Researcher: A phenylalanine on one of the target's helices sits in the middle of the site, among other nonpolar side chains, with charged residues toward the edges. The target is a bacterial STAS/SEC14 domain-containing protein, and the design is a 66-residue minibinder.

Target: MAIAFNYIVENDLFRVKASGKDENLEEVNAYGMVIIKAALDHGSVRVLCDESCLEYSLGTIDTFESARFISQHAPKIAKIAILCRAEDFDTAIFWETVAVNRGLQVRVFNRADKAEEWLNIS

Starting binder: MEEDEDDEEEREERREIKKRILKSFKKLEKKAVKEAKKNPEGRRKFEEHKGIFEEFAKLFAEPEDQ

Predicted complex (target, then binder):
């Protein structure tokens, strides 16, 4: 598995730290489902996915399918911030646009301070 | 206000990024059409992804003159 991750729960905030490389759609969807299930089990309404150490390498079609799949399963009432590498920001914006169109409250960032501000963590 | 200026800059950056995404997608679609003309596997893949191409164009199209 090329995606390594862990998470912690702080009150109503769910924090993920992921690293490695996303190599295929099946791996990305599996990672997403673990995170979604854990956040739901803890009743988290704010999610910070720190993917700043994760290299994005999915192709365009798989990126679209990932956004579609995650938006089908993620809770629509949760507010989700995703922090990515600067070089991955174009891909992240694409993913966000598809997911938002499908009902997610999600926003991507390439700066940690902006992601935390958006979630009202500071 | 400083917050308003930062918001405008972020919106413009995101708009420019979406323009780049649309250009890349149009190139991908052209390639897929070309491969579809070459052989049956290319045609099958193109038809499989046709709905994605249509949704992509809708989501990333620039505003049109009304």
């Amino acid at each position: 598995m090329a995606i390594a991750f862990n998470y912690i729960v702080e009150n109503d905030l769910f924090r993920v730290k992921a690293s490695g490389k996303d190599e295929n759609l099946e791996e990305v969807n599996a990672y997403g489902m673990v995170i979604i299930k854990a956040a739901l089990d803890h009743g988290s309404v704010r999610v910070l996915c720190d993917e700043s150490c994760l290299e994005y390498s999915l192709g365009t079609i798989d990126t679209f399918e990932s956004a579609r799949f995650i938006s089908q399963h993620a809770p629509k009432i949760a507010k989700i911030a995703i922090l990515c590498r600067a070089e991955d920001f174009d891909t992240a914006i694409f993913w966000e646009t598809v997911a938002v169109n499908r009902g997610l409250q999600v926003r991507v960032f390439n700066r940690a301070d902006k992601a935390e501000e958006w979630l009202n963590i500071s | 206000m400083e917050e308003d200026e930062d918001d405008e800059e972020e919106r413009e950056e995101r708009r420019e990024i979406k323009k780049r995404i649309l250009k890349s997608f149009k190139k991908l679609e052209k390639k897929a059409v070309k491969e579809a003309k070459k052989n049956p596997e290319g045609r099958r893949k193109f038809e499989e992804h046709k709905g994605i191409f249509e949704e992509f164009a809708k989501l990333f199209a620039e505003p049109e003159d009304q």

How do they meet?

Modeller: Every structure and binding verdict here comes from computation, with no experimental data behind it. That phenylalanine is target Phe94. The binder's first helix lies along target Phe89, Asp90, Ile93 and Phe94, and reaches target Glu96 and Arg107. Its second helix covers the target from Ile61 to Glu65 and from Phe94 to Arg102. Each candidate is compared with the template, the best design so far.

Researcher: What happens with tyrosine in place of binder Asp6, Glu10 and Arg14?

Modeller: That candidate ranks lower. Arg14 forms a salt bridge with target Glu96, hydrogen bonds to the backbone of target Val108 and rests against target Ile93 and Arg107; tyrosine keeps only Ile93. Glu10's bridge to Arg107 also goes. Binder Asp7 takes it over and Tyr6 finds new packing, but apparently neither compensates.

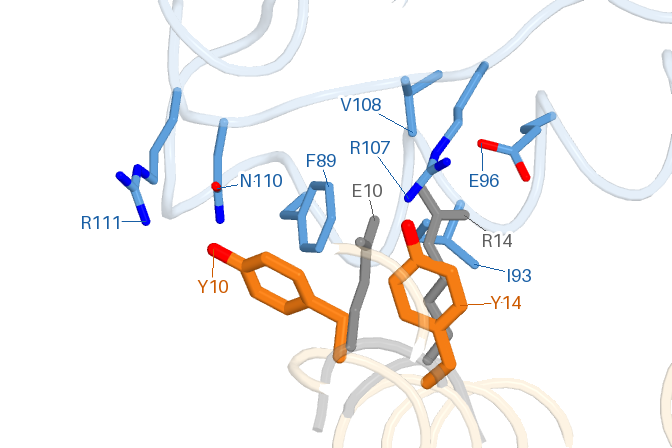
Tyrosines in place of binder Glu10 and Arg14 near target Glu96 and Arg107, with old side chains gray, new ones orange and target residues blue. The close-ups each come from a single predicted structure, whose polar contacts are dashed; a bond that most other predictions lack is treated as absent in the text.

Researcher: And tyrosine in place of Arg14, with tryptophan in place of Phe56?

Modeller: It is a far poorer predicted binder, with no reliable bound structure. Tyrosine cannot supply Arg14's charge, and tryptophan may crowd target Phe94, where Phe56 sits, but both explanations are guesses.

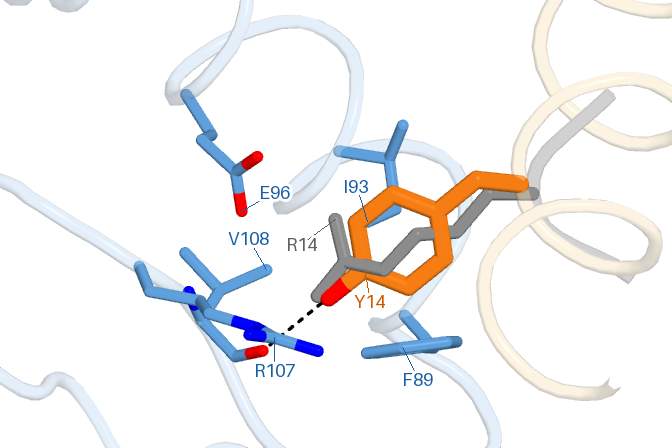
Tyrosine in place of binder Arg14, beside target Ile93, Glu96 and Arg107.

Researcher: Take isoleucine in place of Lys18, glutamine in place of Leu59 and lysine in place of Phe60.

Modeller: These swaps are predicted to diminish binding sharply, and the binder's placement becomes uncertain. In the template, Lys18 touches target Ile93, Leu59 meets target Val98 and Asn101, and Phe60 meets target Phe94 and Thr97. Polar replacements at 59 and 60 plausibly suit that largely nonpolar surface badly.

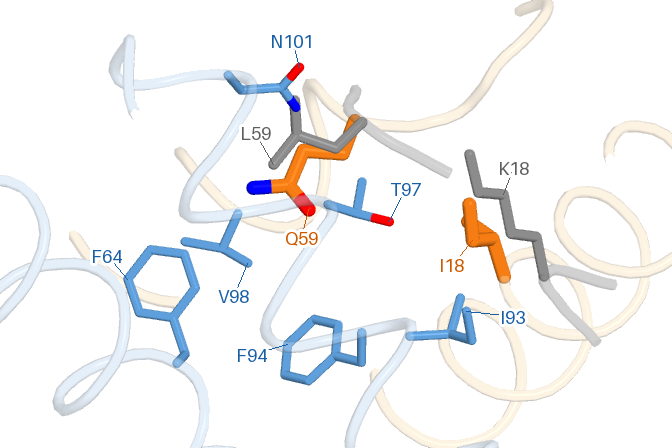
Glutamine in place of binder Leu59 and isoleucine in place of Lys18, along target Ile93, Thr97 and Val98.

Researcher: What about histidine in place of Lys18 and isoleucine in place of Leu59?

Modeller: It ranks about level, so the template stays. His18 trades contact with target Ile93 for a hydrogen bond to target Thr97, while Ile59 covers target Val98 and Asn101 as leucine does.

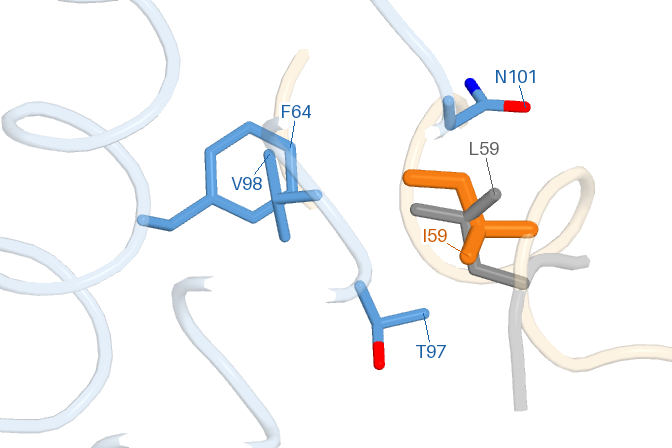
Isoleucine in place of binder Leu59, by target Val98 and Asn101.

Researcher: Suppose we put aspartate in place of Glu10, asparagine in place of Ile21 and tyrosine in place of Phe56.

Modeller: The candidate ranks higher and becomes the template. Asp10 keeps the bridge to target Arg107. Asn21 gives up target Ile93, stays against Phe94 and adds a hydrogen bond to the backbone of target Asp90. Tyr56 extends its coverage from Phe94 to target Phe64 and Val98, although binder Phe60 loses its contacts. The hydrogen bond and the broader aromatic packing could both contribute.

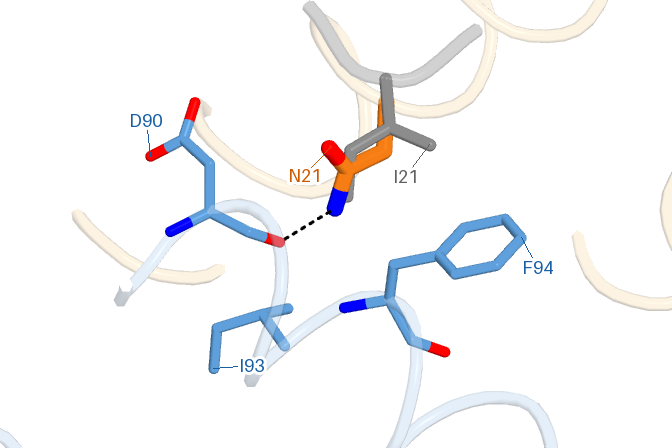
Asparagine in place of binder Ile21, beside target Asp90, Ile93 and Phe94.

Researcher: How does it fare with glutamine in place of both Glu13 and Arg14, and methionine in place of Phe53?

Modeller: Far lower in the ranking. Gln14 holds only target Ile93, without arginine's salt bridge or backbone hydrogen bond. Position 13 still just grazes target Phe89. Met53 leaves target Ile61, as do binder Leu28 and His49, so both ends of the interface seem to loosen.

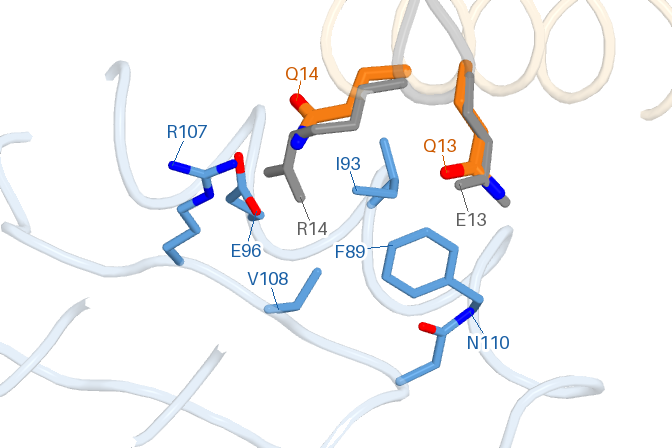
Glutamines in place of binder Arg14 and Glu13, near target Phe89, Ile93 and Glu96.

Researcher: Consider tryptophan in place of Arg14 and alanine in place of Phe60.

Modeller: The pair is expected to hurt. Trp14 lies against target Ile93 and hydrogen bonds to target Glu96, but a neutral ring forms no salt bridge, and the link to target Val108 disappears. Binder Asp10 and Lys18 lose their partners too. Phe60 has no stable target contact in this template, which points toward position 14 as the cause.

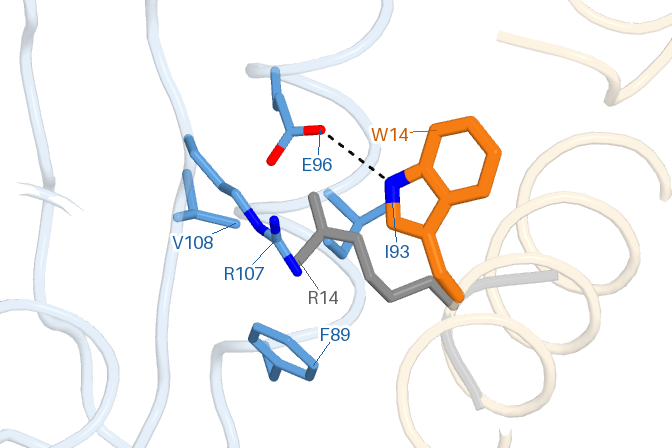
Tryptophan in place of binder Arg14, by target Ile93, Glu96 and Val108.

Researcher: What of glutamate in place of Arg20 and aspartate in place of Glu55?

Modeller: That makes a poorer predicted binder. Reversing the charge at 20 removes the salt bridge to target Asp90. The shorter Asp55 pairs with target Arg68, abandoning Glu55's bridge to target Arg102 and its contact with Phe64, so keeping the charge does not keep the partners.

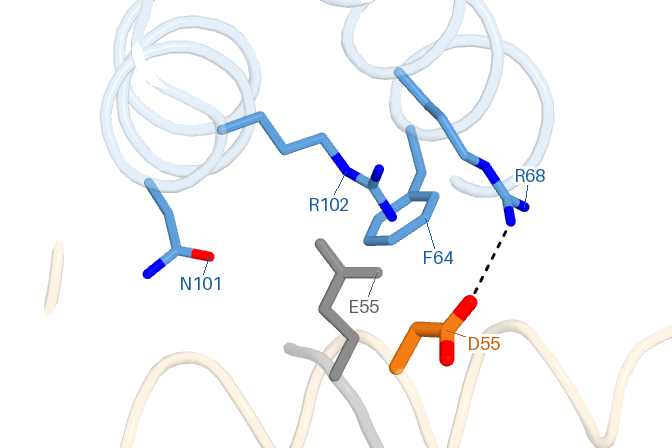
Aspartate in place of binder Glu55, among target Phe64, Arg68 and Arg102.

Researcher: Now glutamate in place of Asp7, glutamine in place of Asn21 and isoleucine in place of Leu59?

Modeller: This candidate ranks far lower, and the contacts explain little of it. Position 7 stays clear of the target, Gln21 retains asparagine's partners, and Ile59 shifts from target Thr97 to Val98. Binder Phe53 loses target Ile61 and Tyr56 loses Val98, so perhaps the longer amide nudges the helices.

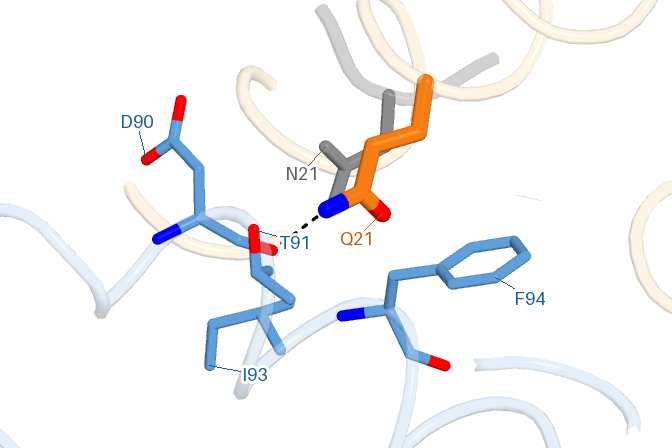
Glutamine in place of binder Asn21, beside target Asp90 and Phe94.

Researcher: And isoleucine in place of Glu13, tyrosine in place of Phe25 and arginine in place of Ile52?

Modeller: Together they are predicted to diminish binding. Arg52 gains a salt bridge to target Glu65 and keeps Phe64, but loses Ile52's contact with target Ile61. Tyr25 no longer rests on target Thr60 and Phe94, and Ile13 makes no lasting contact. The new charge pair seems not to repay the lost packing.

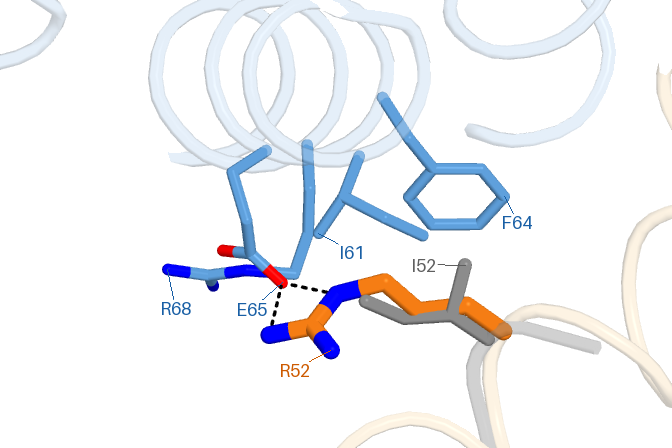
Arginine in place of binder Ile52, by target Ile61, Phe64 and Glu65.

Researcher: What about leucine in place of both Arg14 and Arg20, with alanine in place of Phe60?

Modeller: The candidate ranks much lower and yields no dependable complex. Leucine cannot pair with target Glu96 or Asp90 as the arginines do, which may leave those acids without partners.

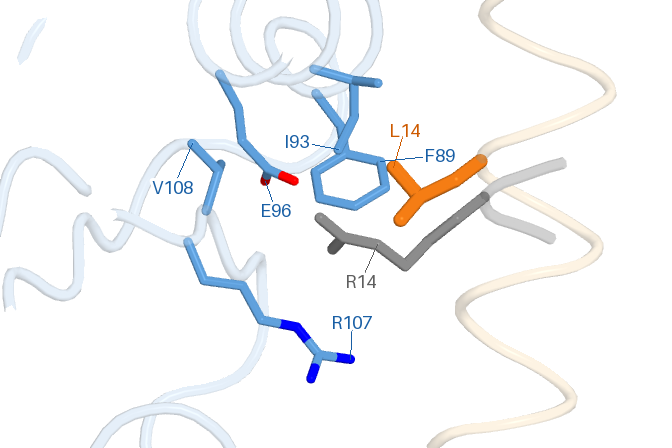
Leucine in place of binder Arg14, near target Ile93 and Glu96.

Researcher: Take lysine in place of Glu12 and isoleucine in place of Leu59.

Modeller: This is a better predicted binder, and both swaps enter the template. Position 12 has no regular target contact before or after, and Ile59 keeps leucine's partners, target Thr97 and Asn101. Elsewhere, binder Asp6 pairs with target Lys114 and binder Phe60 returns to Thr97. The benefit may be indirect, and since Ile59 also appears in level and poorer candidates, it cannot simply take the credit.

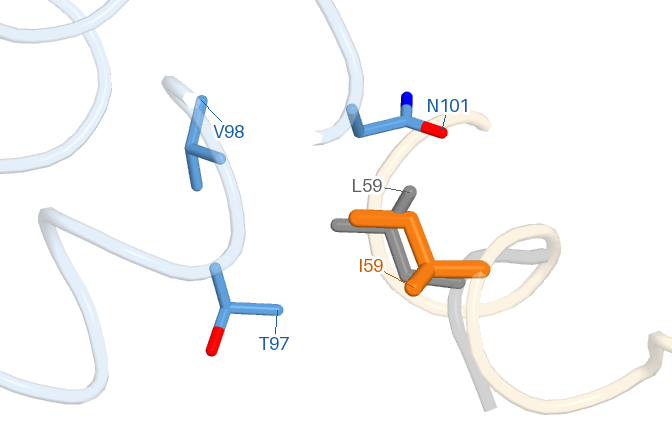
Isoleucine in place of binder Leu59, by target Thr97 and Asn101.

Researcher: How about glycine in place of Asp10, lysine in place of Glu13 and tyrosine in place of Arg14?

Modeller: They are expected to hurt badly, and no trustworthy binding arrangement emerges. The swaps remove the side chains that pair with target Arg107 and Glu96. Glycine may also weaken the helix, and Lys13 adds positive charge near an already basic spot.

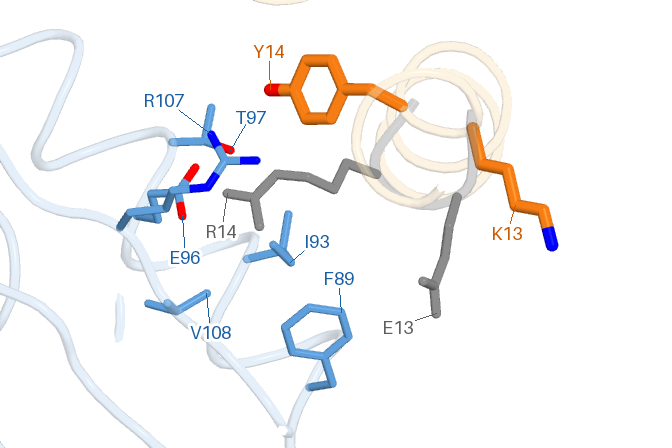
Tyrosine in place of binder Arg14 and lysine in place of Glu13, overlaid on the template's pose near target Phe89, Glu96 and Arg107.

Researcher: Suppose tyrosine goes in place of Ile17, phenylalanine in place of Asn21 and alanine in place of Ile59.

Modeller: The result is a much poorer predicted binder whose position is unresolved. Ile17 nestles against target Phe89, Asp90 and Ile93, where larger rings at 17 and 21 may not fit. Phenylalanine also lacks Asn21's hydrogen-bonding amide, and alanine offers little to target Thr97 and Asn101.

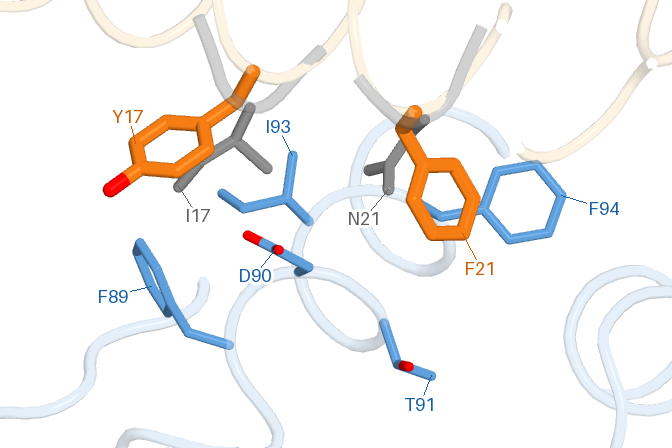
Phenylalanine in place of binder Asn21 and tyrosine in place of Ile17, near target Phe89, Asp90 and Phe94.

Researcher: What follows from serine in place of Asp4, methionine in place of Phe25 and threonine in place of Lys45?

Modeller: These are predicted to boost binding, and the template takes all three. Positions 4 and 45 stay off the target. Met25 keeps target Phe94 and drops target Thr60. A flexible side chain might settle more easily there, but the contacts do not account for the gain.

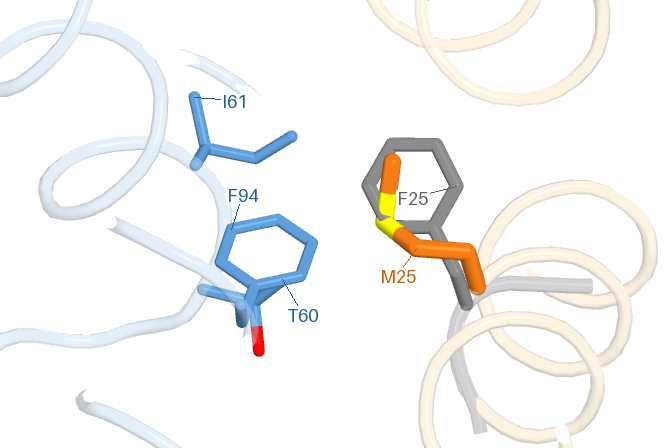
Methionine in place of binder Phe25, near target Thr60 and Phe94.

Researcher: And glutamine in place of Asn21, methionine in place of Ile52 and alanine in place of Glu55?

Modeller: It ranks far below the template. Ala55 reaches neither target Phe64 nor Arg102, and Met52 loses target Glu65. Gln21 keeps its own contacts, yet binder Tyr56 again comes off target Val98, as in the earlier Gln21 candidate, hinting that length matters at 21.

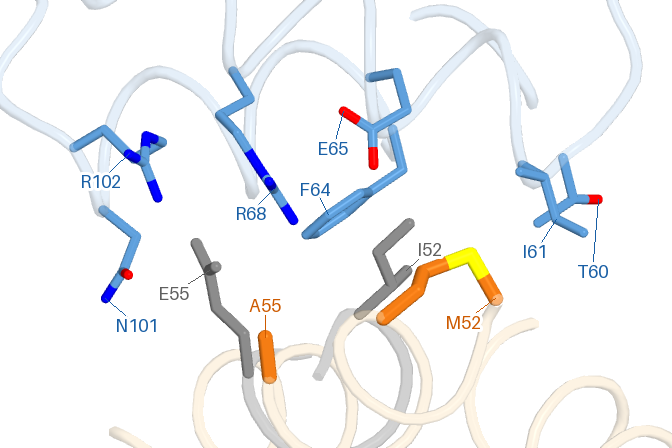
Methionine in place of binder Ile52 and alanine in place of Glu55, by target Phe64, Glu65 and Arg102.

Researcher: Consider histidine in place of Arg20 and glycine in place of Ile52.

Modeller: Predicted binding is greatly diminished, with no convincing docked structure. Histidine, shorter and mostly neutral, is probably a weak partner for target Asp90. Glycine has no side chain to lay across target Ile61, Phe64 and Glu65.

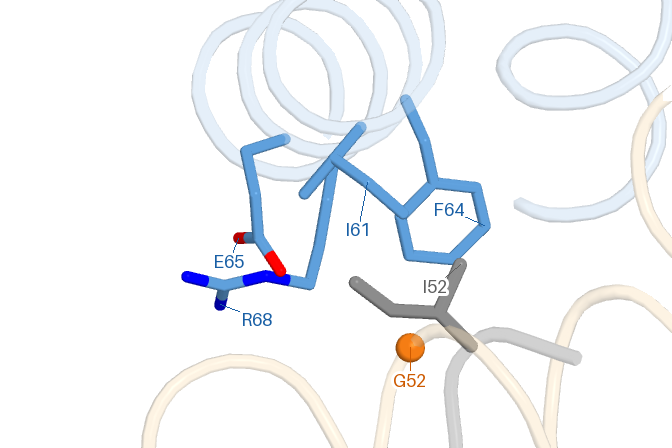
Glycine in place of binder Ile52, facing target Ile61, Phe64 and Glu65.

Researcher: What about aspartate in place of Ile52 and glutamine in place of Glu55?

Modeller: Those swaps are expected to hurt considerably. Asp52 takes over the bridge to target Arg102, but leaves Ile61 and sits near the like charge of target Glu65. Gln55 merely brushes target Asn101. New contacts from binder Met25 and His49 apparently cannot offset the repulsion and lost packing.

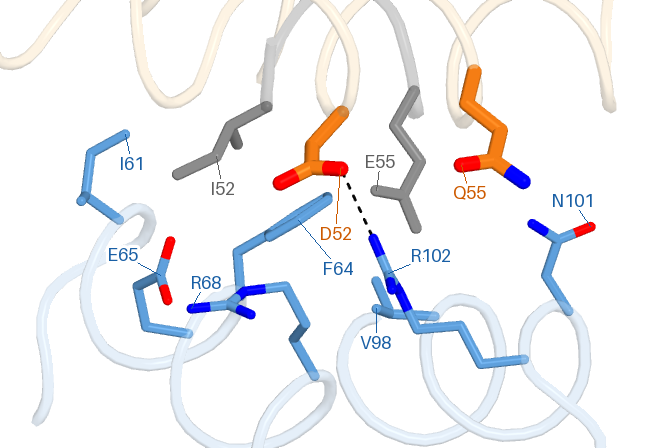
Aspartate in place of binder Ile52 and glutamine in place of Glu55, among target Phe64, Glu65 and Arg102.

Researcher: And methionine in place of Arg14, aspartate in place of Asn21 and histidine in place of Tyr56?

Modeller: That candidate ranks far lower, and its bound position cannot be trusted. Methionine lacks the charge for target Glu96, aspartate would bring an acid beside target Asp90, and histidine offers less nonpolar surface to target Phe94, Thr97 and Val98. Any of these could contribute.

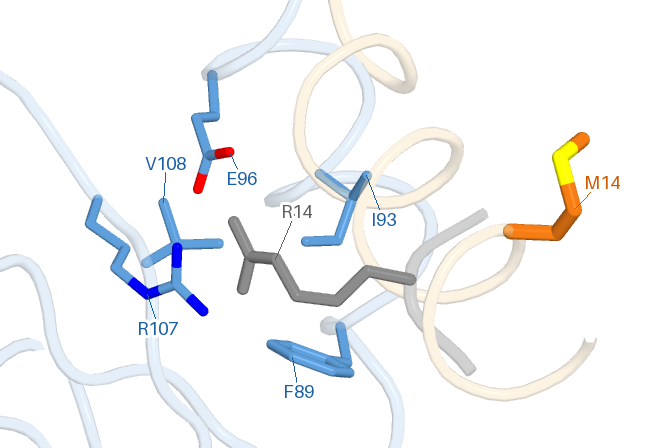
Methionine in place of binder Arg14, overlaid on the template's pose near target Ile93, Glu96 and Val108.

Researcher: Which design comes out best overall?

Modeller: The template carrying Ser4, Asp10, Lys12, Asn21, Met25, Thr45, Tyr56 and Ile59. It is a far better predicted binder than the start, with a confidently modelled interface.

Final binder: MEESEDDEEDRKERREIKKRNLKSMKKLEKKAVKEAKKNPEGRRTFEEHKGIFEEYAKIFAEPEDQ

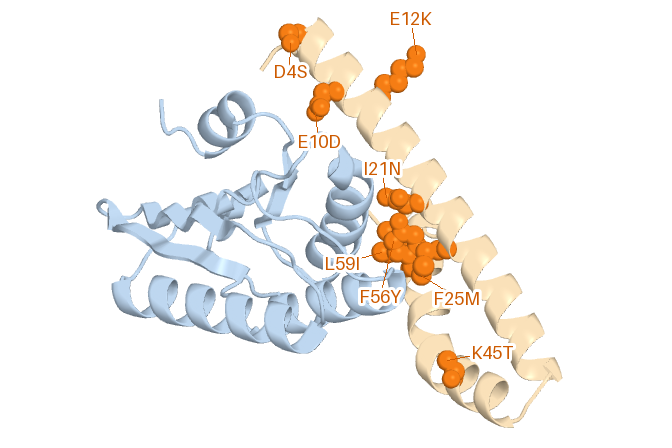
The final complex, with the target pale blue, the binder pale orange and side chains that differ from the start as orange spheres.

Researcher: So what does this target want from a binder?

Modeller: The predictions favor a nonpolar centre bordered by matched charges, though the swaps come in groups, so each preference is an inference. On the binder's first helix, they favor Arg14 for target Glu96 and the Val108 backbone, Arg20 for target Asp90, and an acid at 10 for target Arg107. Ile17 covers target Phe89 and Ile93, the short amide of Asn21 reaches the Asp90 backbone, and Met25 meets target Phe94.

On the second helix, they favor Ile52 across target Ile61 and Phe64, Glu55 reaching target Arg102, Tyr56 over target Phe94, Thr97 and Val98, and isoleucine or leucine at 59.

They argue against replacing Arg14, Arg20, Ile52 or Glu55, since every candidate that does so ranks lower. They also disfavor longer, bulkier or acidic side chains at 21, acids facing target Asp90 or Glu65, and trading nonpolar packing for a new salt bridge.